The binder covers a patch of a Pseudonocardiales MazF family transcriptional regulator where helix, loop and strand meet. An aspartate and two arginines give the patch its charge, and a tyrosine, a phenylalanine and a tryptophan offer rings to pack against.

Target sequence: MSTPAGRVQYGQVWVSRDEVMGPMNYLVVSSDAYNDAFGDRRIIAVEVDSRAVYEGTYREPIIDAGTAMLDRIVWVARSALQEQVAELHPHRHAAVAEQLRELIGN

Starting binder, a 64-residue miniprotein that engages the site with two helices: GAKAEADRALDRFDEYFERRAREGKADSRESLLVYIALGRAYLKRQAGRPLTDADREVLAEFVN

Folding the sequences together gives this model.
Amino acid sequence: MSTPAGRVQYGQVWVSRDEVMGPMNYLVVSSDAYNDAFGDRRIIAVEVDSRAVYEGTYREPIIDAGTAMLDRIVWVARSALQEQVAELHPHRHAAVAEQLRELIGN
Amino acid sequence: GAKAEADRALDRFDEYFERRAREGKADSRESLLVYIALGRAYLKRQAGRPLTDADREVLAEFVN
């Protein structure tokens, strides 16, 4: 348990298990401020592929979870995220955030 | 308060895109980008940061 009362934080990897689609890992990429405002209903995440090999730009390997596909930004219902299974190493937080800013544009 | 405003914004966002889906105009990429823009504008306003015209437009649509 890494957060109080079910609130997710930037950098956490959560699993979502769907009867049809099967388990999917998601890296939470919404900021803590965003999660405080909207996070009980909606989370912004990127898909994490447990089978992917690290292949370069916008691919972030995460120990015990797979490779975060930073260009696969999605929103998911908070209720779809069932348990935290990994975390992005704190030393990677800034680099991942910078890459996401590049992809979304400013 | 602030929680109620955020919930109302999400309700209005959902109503808007549900209506677009009924009209045959649904676009998952568009809804993602609008959702990100809404979140960004909302947080900028809460922090007292300068708002662009685009920020004001999305807030007027879904918050104000």

Every structure and outcome here is a model's prediction, and none has been tested at the bench. Each variant is compared with the parent sequence, meaning the best design so far, and its changes carry forward only if it does better.

## Variant 1: Lys3 and Asp14

When p.Lys3Phe and p.Asp14His enter the binder's first helix, predicted binding declines sharply. In the parent, Lys3 forms a salt bridge with target Asp40, and Asp14 pairs with target Arg41 and Arg42. The variant cannot be placed reliably, plausibly because both complementary charges are gone.

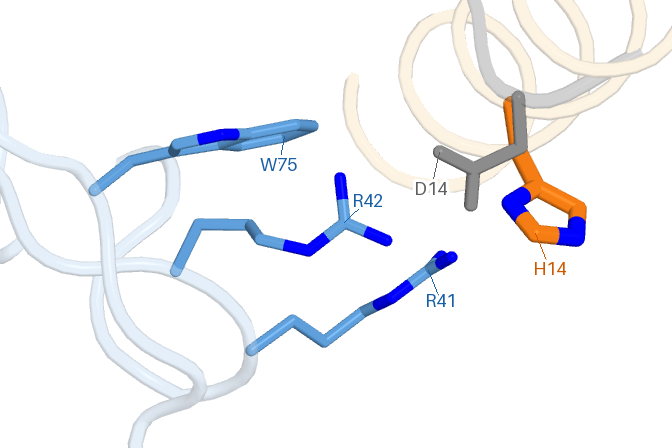
Overlaid on the parent's pose, p.Asp14His appears with the old side chain gray, the new one orange, and target Arg41, Arg42 and Trp75 blue. The close-ups each come from a single predicted structure, whose polar contacts are dashed; a bond that most other predictions lack is treated as absent in the text.

## Variant 2: Arg40 and Tyr42

Once p.Arg40Tyr and p.Tyr42Phe are made in the second helix, binding is expected to decrease. Binder Arg40 only grazes the target's C-terminus, while Tyr42 rests on target Ala37 and Phe38. With no dependable model of the new complex, the cause remains unclear.

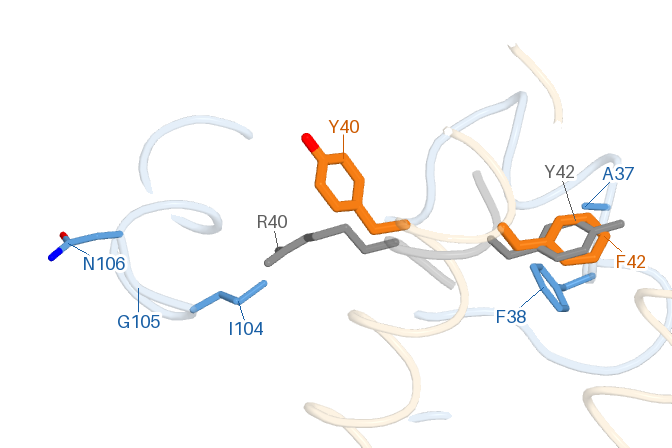
Changes p.Tyr42Phe and p.Arg40Tyr, with target Ala37, Phe38, Ile104 and Asn106.

## Variant 3: Asp14 and Ser31

Modelling places p.Asp14Asn with p.Ser31Ala below the parent sequence, in an uncertain position. Asparagine keeps aspartate's shape but lacks the charge that attracts target Arg41 and Arg42. That seems the likelier cost, since binder Ser31 merely brushes target Trp75.

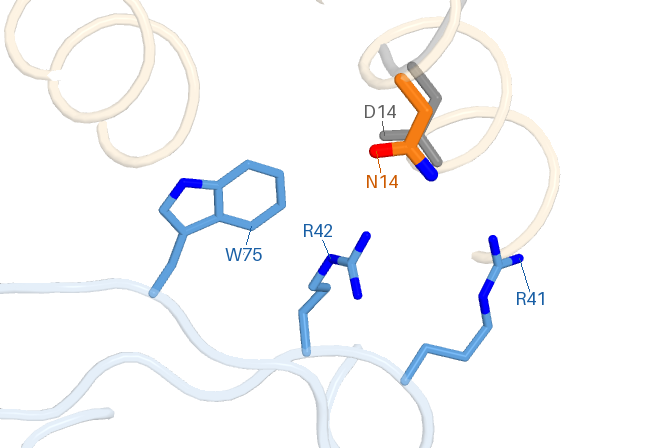
Change p.Asp14Asn beside target Arg41, Arg42 and Trp75.

## Variant 4: Leu10 and Asp11

With p.Leu10Phe and p.Asp11Glu introduced, predicted binding falls steeply. Binder Leu10 nestles among target Phe38, Arg41 and Arg42, and Asp11 pairs with that same Arg41. No clear arrangement emerges; a rigid ring may crowd the site, or the longer acid may sit poorly.

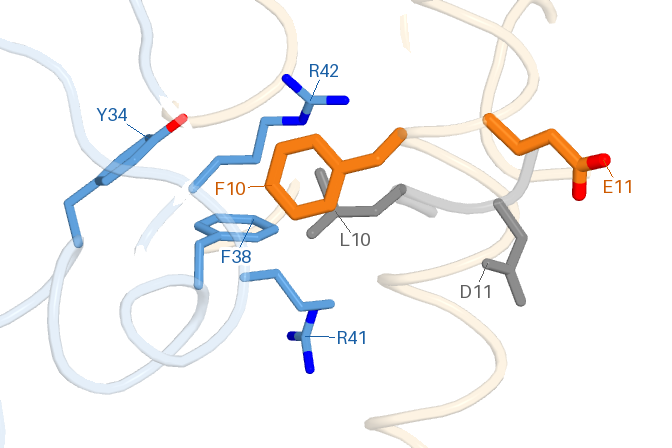
Changes p.Leu10Phe and p.Asp11Glu, with target Tyr34, Phe38, Arg41 and Arg42.

## Variant 5: Leu10 and Tyr35

Once p.Leu10Met and p.Tyr35Gln are in place, binding is expected to increase, and both join the parent sequence. Flexible Met10 keeps leucine's partners. Gln35 preserves the hydrogen bond to target Tyr34 and still lies against target Arg42 and Trp75, but stops packing against Tyr34 and Ile44.

Elsewhere, binder Ser31 gains a hydrogen bond to target Trp75, and Asp7 loses its backbone hydrogen bond with target Arg41. The helices may settle more comfortably, though neither change can take sole credit.

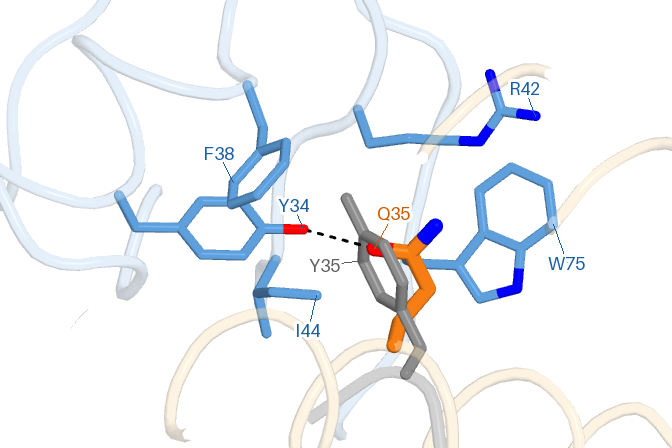
Change p.Tyr35Gln among target Tyr34, Phe38, Arg42, Ile44 and Trp75.

## Variant 6: Asp7 and Phe13

The prediction for p.Asp7Ala with p.Phe13Ala lands far below the parent sequence. Removing Asp7 should ease repulsion from target Asp40, but Ala13 lacks the ring that meets target Trp75. Lost packing may outweigh any relief, though the new contacts are unresolved.

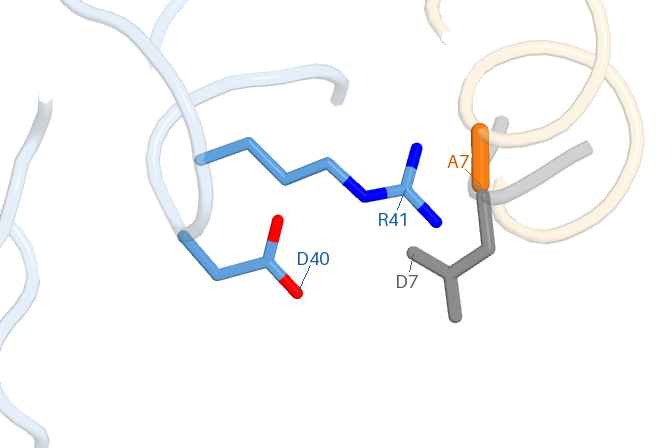
Change p.Asp7Ala near target Asp40 and Arg41.

## Variant 7: Gln35 and Tyr42

When p.Gln35Phe and p.Tyr42Met are introduced, computed binding drops heavily, leaving no trustworthy complex. Phenylalanine cannot reproduce glutamine's hydrogen bond to target Tyr34, and methionine replaces a flat ring lying against target Phe38. Either change could be responsible.

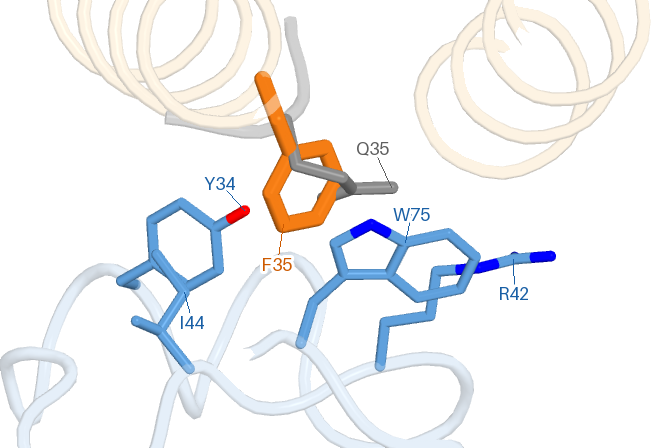
Change p.Gln35Phe with target Tyr34, Arg42, Ile44 and Trp75.

## Variant 8: Met10, Phe13 and Leu43

With p.Met10Phe, p.Phe13Leu and p.Leu43Ile together, binding is expected to weaken greatly. In the parent, Met10 touches target Phe38 and both arginines, Phe13 meets target Trp75, and Leu43 covers target Ala33 and Tyr34. All three stay hydrophobic, yet the binder finds no convincing fit, suggesting that shape matters.

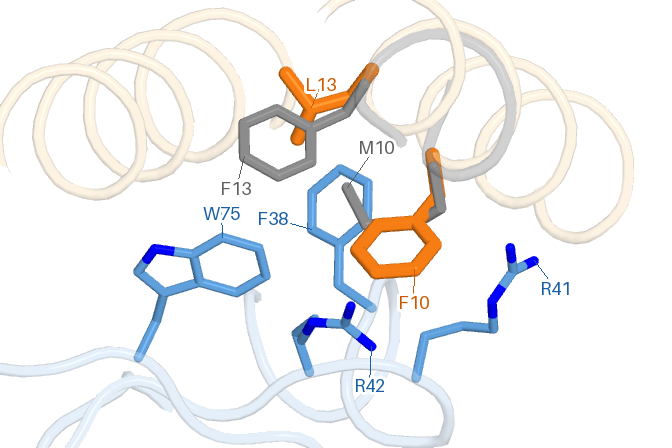
Changes p.Met10Phe and p.Phe13Leu, with target Phe38, Arg41, Arg42 and Trp75.

## Variant 9: Lys3 and Ser31

Modelling puts p.Lys3Asp with p.Ser31Asp far behind the parent sequence. The first change turns target Asp40's salt-bridge partner into a like charge, and the second replaces the serine hydrogen-bonded to target Trp75. Repulsion at binder position 3 is a reasonable suspect, without a reliable structure to confirm it.

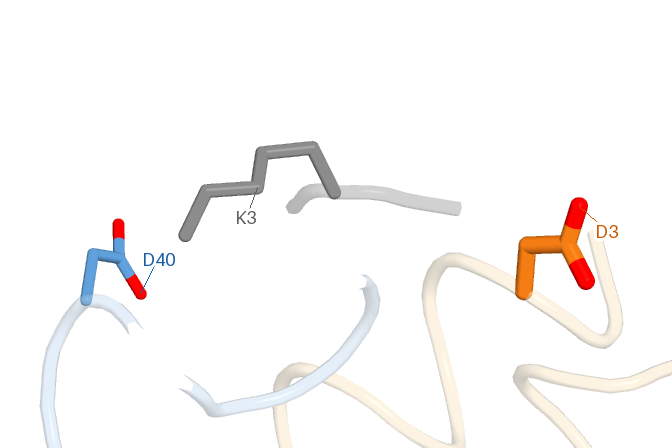
Change p.Lys3Asp, overlaid on the parent's pose near target Asp40.

## Variant 10: Leu32 and Tyr42

When p.Leu32Val and p.Tyr42Lys enter the parent sequence, predicted binding declines sharply and placement becomes uncertain. Valine may be too short to span target Ile73, Val74 and Trp75 as leucine does. Lysine, meanwhile, puts a charge where a ring met target Phe38.

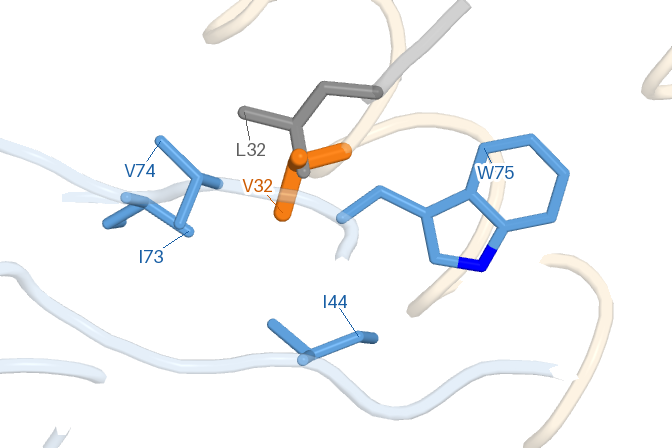
Change p.Leu32Val beside target Ile44, Ile73, Val74 and Trp75.

## Variant 11: Asp11, Ser31 and Ile36

Once p.Asp11Glu, p.Ser31Asn and p.Ile36His are combined, much weaker binding is expected. They alter, respectively, a salt bridge to target Arg41, a hydrogen bond to target Trp75 and a glancing contact with target Ile104. No credible complex is available to separate their effects.

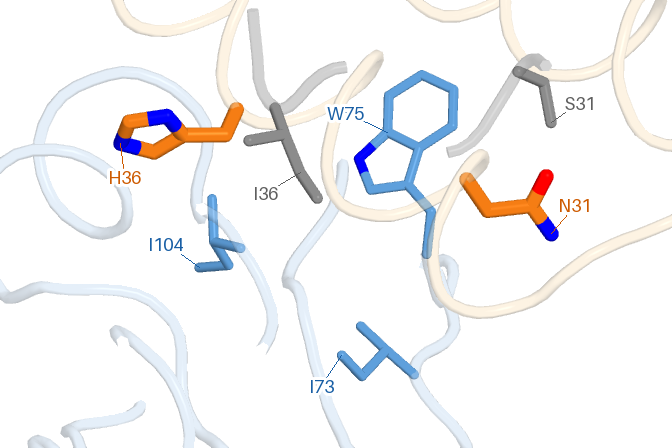
Changes p.Ile36His and p.Ser31Asn, with target Ile73, Trp75 and Ile104.

## Variant 12: Ala2, Ser31 and Gln35

The prediction places p.Ala2Pro, p.Ser31Asp and p.Gln35Leu above the parent sequence, so all three carry forward. Neither Pro2 nor Asp31 holds a lasting contact. Hydrogen bonds to target Tyr34 and Trp75 disappear, while Leu35 keeps the packing against target Arg42 and Trp75.

On the first helix, Phe13 now reaches target Arg42, Phe17 meets target Trp75, and Asp7 regains its backbone hydrogen bond with target Arg41. Better nonpolar packing may repay the lost bonds. Tolerance of Asp31 here also points toward Asp3 as the trouble in variant 9.

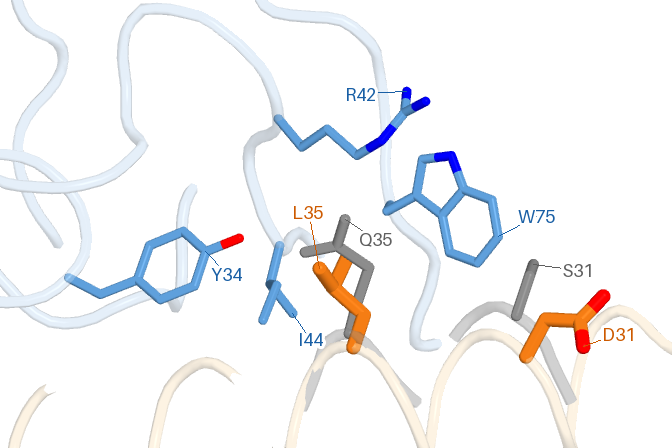
Changes p.Gln35Leu and p.Ser31Asp, with target Tyr34, Arg42, Ile44 and Trp75.

## Variant 13: Asp7 and Leu35

When p.Asp7Ala and p.Leu35Gln are introduced, modelled binding falls steeply. Ala7 keeps the backbone hydrogen bond with target Arg41 but loses the salt bridge, and binder Lys3 trades target Asp40 for the backbone of target Asp36. Gln35 bonds to target Tyr34 again but leaves target Arg42. The added hydrogen bonds apparently cannot offset these losses.

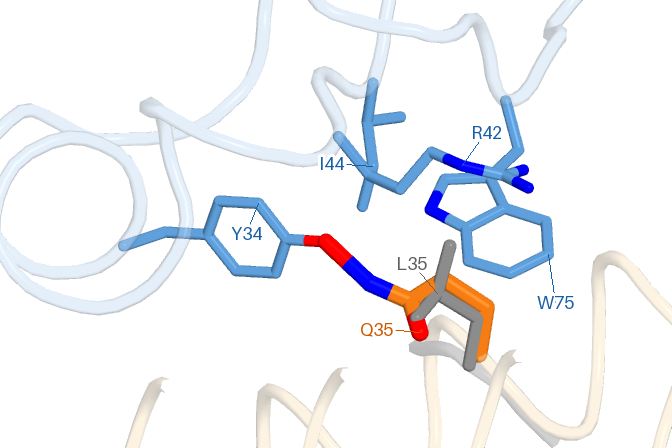
Change p.Leu35Gln among target Tyr34, Arg42, Ile44 and Trp75.

## Variant 14: Met10 and Asp11

With p.Met10Leu and p.Asp11Ala, binding is expected to stay about level, so the parent sequence stands. Leucine touches the same target residues as methionine, while Ala11 gives up a salt bridge to target Arg41. That bridge looks dispensable, perhaps because binder Asp7 and Asp14 still engage the arginine. New packing between Leu35 and target Ile44 could also compensate.

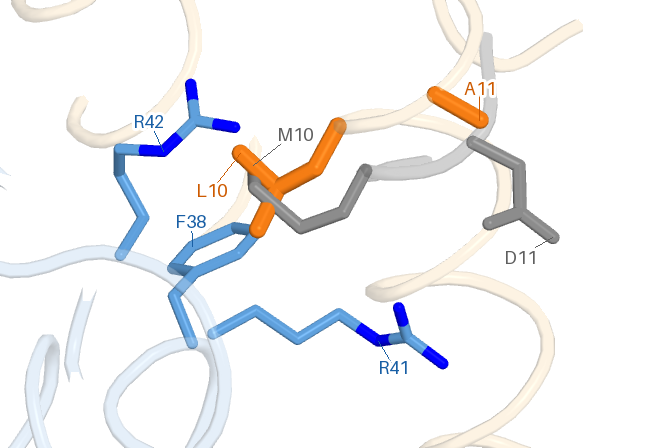
Changes p.Met10Leu and p.Asp11Ala, with target Phe38, Arg41 and Arg42.

## Variant 15: Lys3, Phe13 and Tyr42

Modelling ranks p.Lys3Asn, p.Phe13Met and p.Tyr42Leu far below the parent sequence, with no settled binding position. The binder loses its charged partner for target Asp40, one ring against target Arg42 and Trp75, and another against target Ala37 and Phe38. Any of these could contribute.

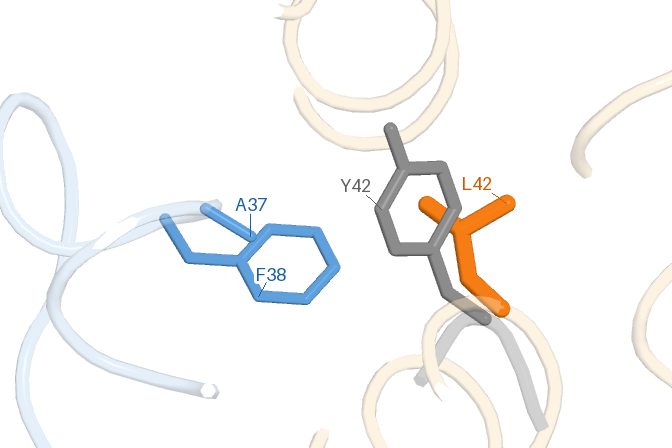
Change p.Tyr42Leu beside target Ala37 and Phe38.

## Variant 16: Ile36 and Arg40

When p.Ile36Lys and p.Arg40Val are made, predicted binding drops heavily. Lys36 presses on target Ile104, which isoleucine only skimmed, and Val40 loses arginine's contact with target Asn106. Binder Phe13 and Leu35 also slip off target Arg42. A charge against a hydrophobic side chain may be costly, as may the lost packing.

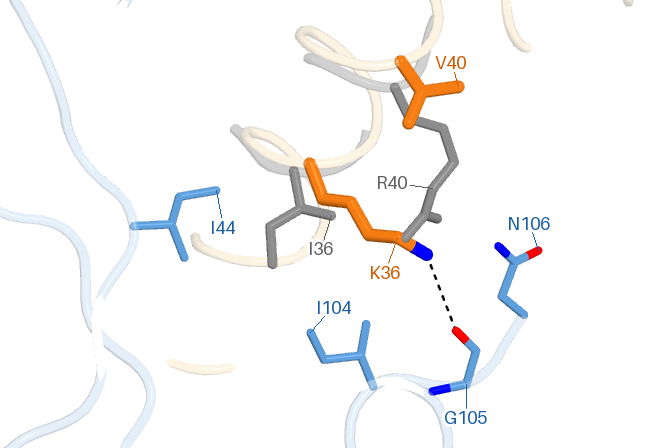
Changes p.Ile36Lys and p.Arg40Val, with target Ile44, Ile104, Gly105 and Asn106.

## Variant 17: Asp14, Asp31 and Leu35

Once p.Asp14Tyr, p.Asp31Leu and p.Leu35Glu are combined, binding is expected to decrease greatly. Tyr14 reaches target Trp75 but forfeits the salt bridges to both arginines, while position 31 remains disengaged. Glu35 hydrogen-bonds to target Tyr34 but no longer packs against target Arg42. Loosening the hold on the arginines is a plausible explanation.

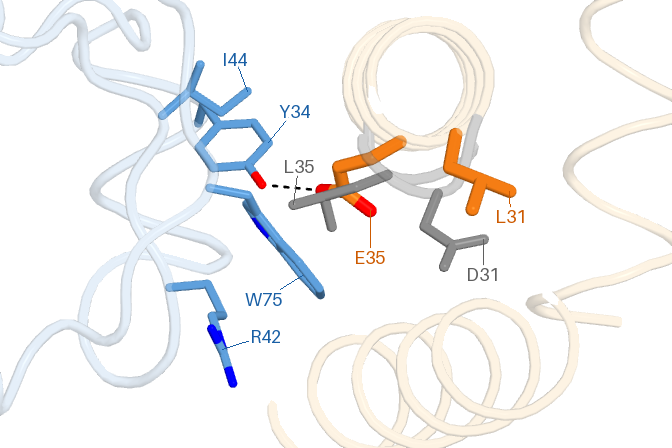
Changes p.Leu35Glu and p.Asp31Leu, with target Tyr34, Arg42, Ile44 and Trp75.

## Variant 18: Ser28 and Asp31

The prediction puts p.Ser28Arg with p.Asp31Ser ahead of the parent sequence, and both are kept. Neither old residue engages the target consistently. Arg28 now lies against target Trp75 and hydrogen-bonds to its backbone, while the restored Ser31 bonds to the same residue. Together they appear to outweigh binder Phe13's lost contact with target Arg42.

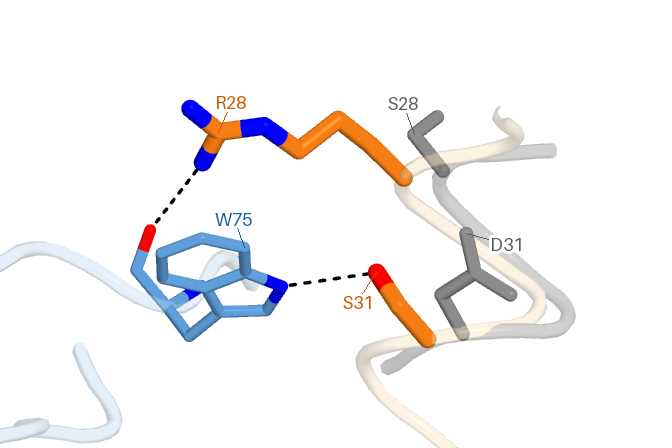
Changes p.Ser28Arg and p.Asp31Ser beside target Trp75.

## Variant 19: Phe17, Tyr42 and Leu43

When p.Phe17Arg, p.Tyr42Phe and p.Leu43Phe are introduced, computed binding declines sharply. Arg17 still touches target Trp75 but brings a positive charge near target Arg42. Phe42 keeps target Phe38 and loses target Ala37, while Phe43 adds both to leucine's contacts. Repulsion or crowding may overwhelm that broader coverage.

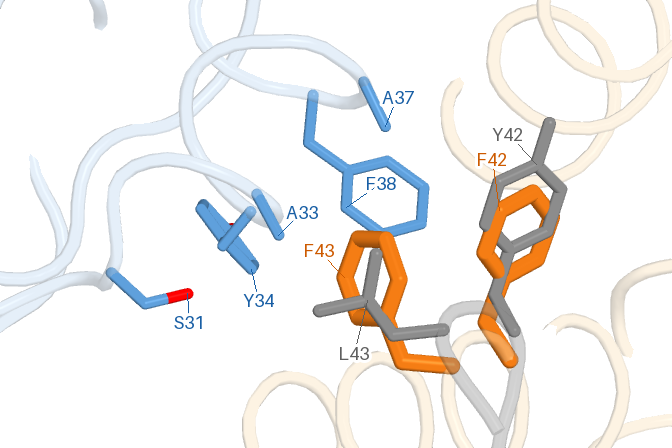
Changes p.Leu43Phe and p.Tyr42Phe, with target Ala33, Tyr34, Ala37 and Phe38.

## What this target wants

The best design is variant 18, predicted to bind far better than the start. It differs by p.Ala2Pro, p.Leu10Met, p.Ser28Arg and p.Tyr35Leu.

Final sequence: GPKAEADRAMDRFDEYFERRAREGKADRRESLLVLIALGRAYLKRQAGRPLTDADREVLAEFVN

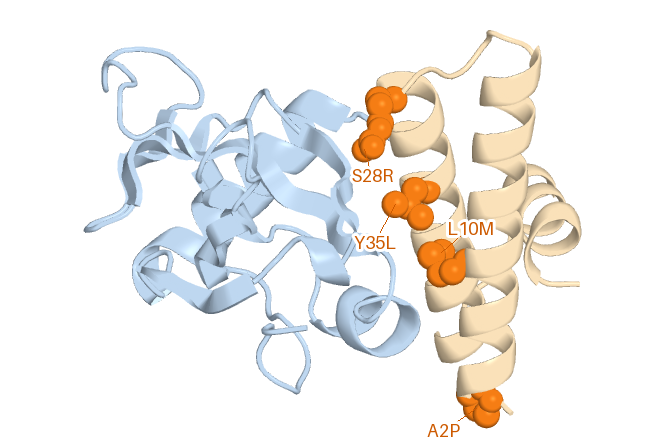
The final complex, with the target pale blue, the binder pale orange and side chains that differ from the start as orange spheres.

On the binder's first helix, the predictions favor complementary charges: Lys3 for target Asp40, and Asp7 and Asp14 for the target's Arg41 and Arg42 pair, with Asp11 apparently optional. Position 10 suits methionine or leucine, and phenylalanines at 13 and 17 cover target Trp75.

On the second helix, they favor surrounding that tryptophan with hydrogen bonds from Arg28 and Ser31 and nonpolar packing from Leu32 and Leu35. Binder Tyr42 and Leu43 supply a ring and an aliphatic side chain for the target helix bearing Tyr34 and Phe38.

Because the changes come in groups, the warnings are inferences. The predictions discourage neutralizing binder positions 3, 7 or 14, placing a ring at 10, removing one at 13 or 42, and setting a charge beside a like charge or against a hydrophobic patch.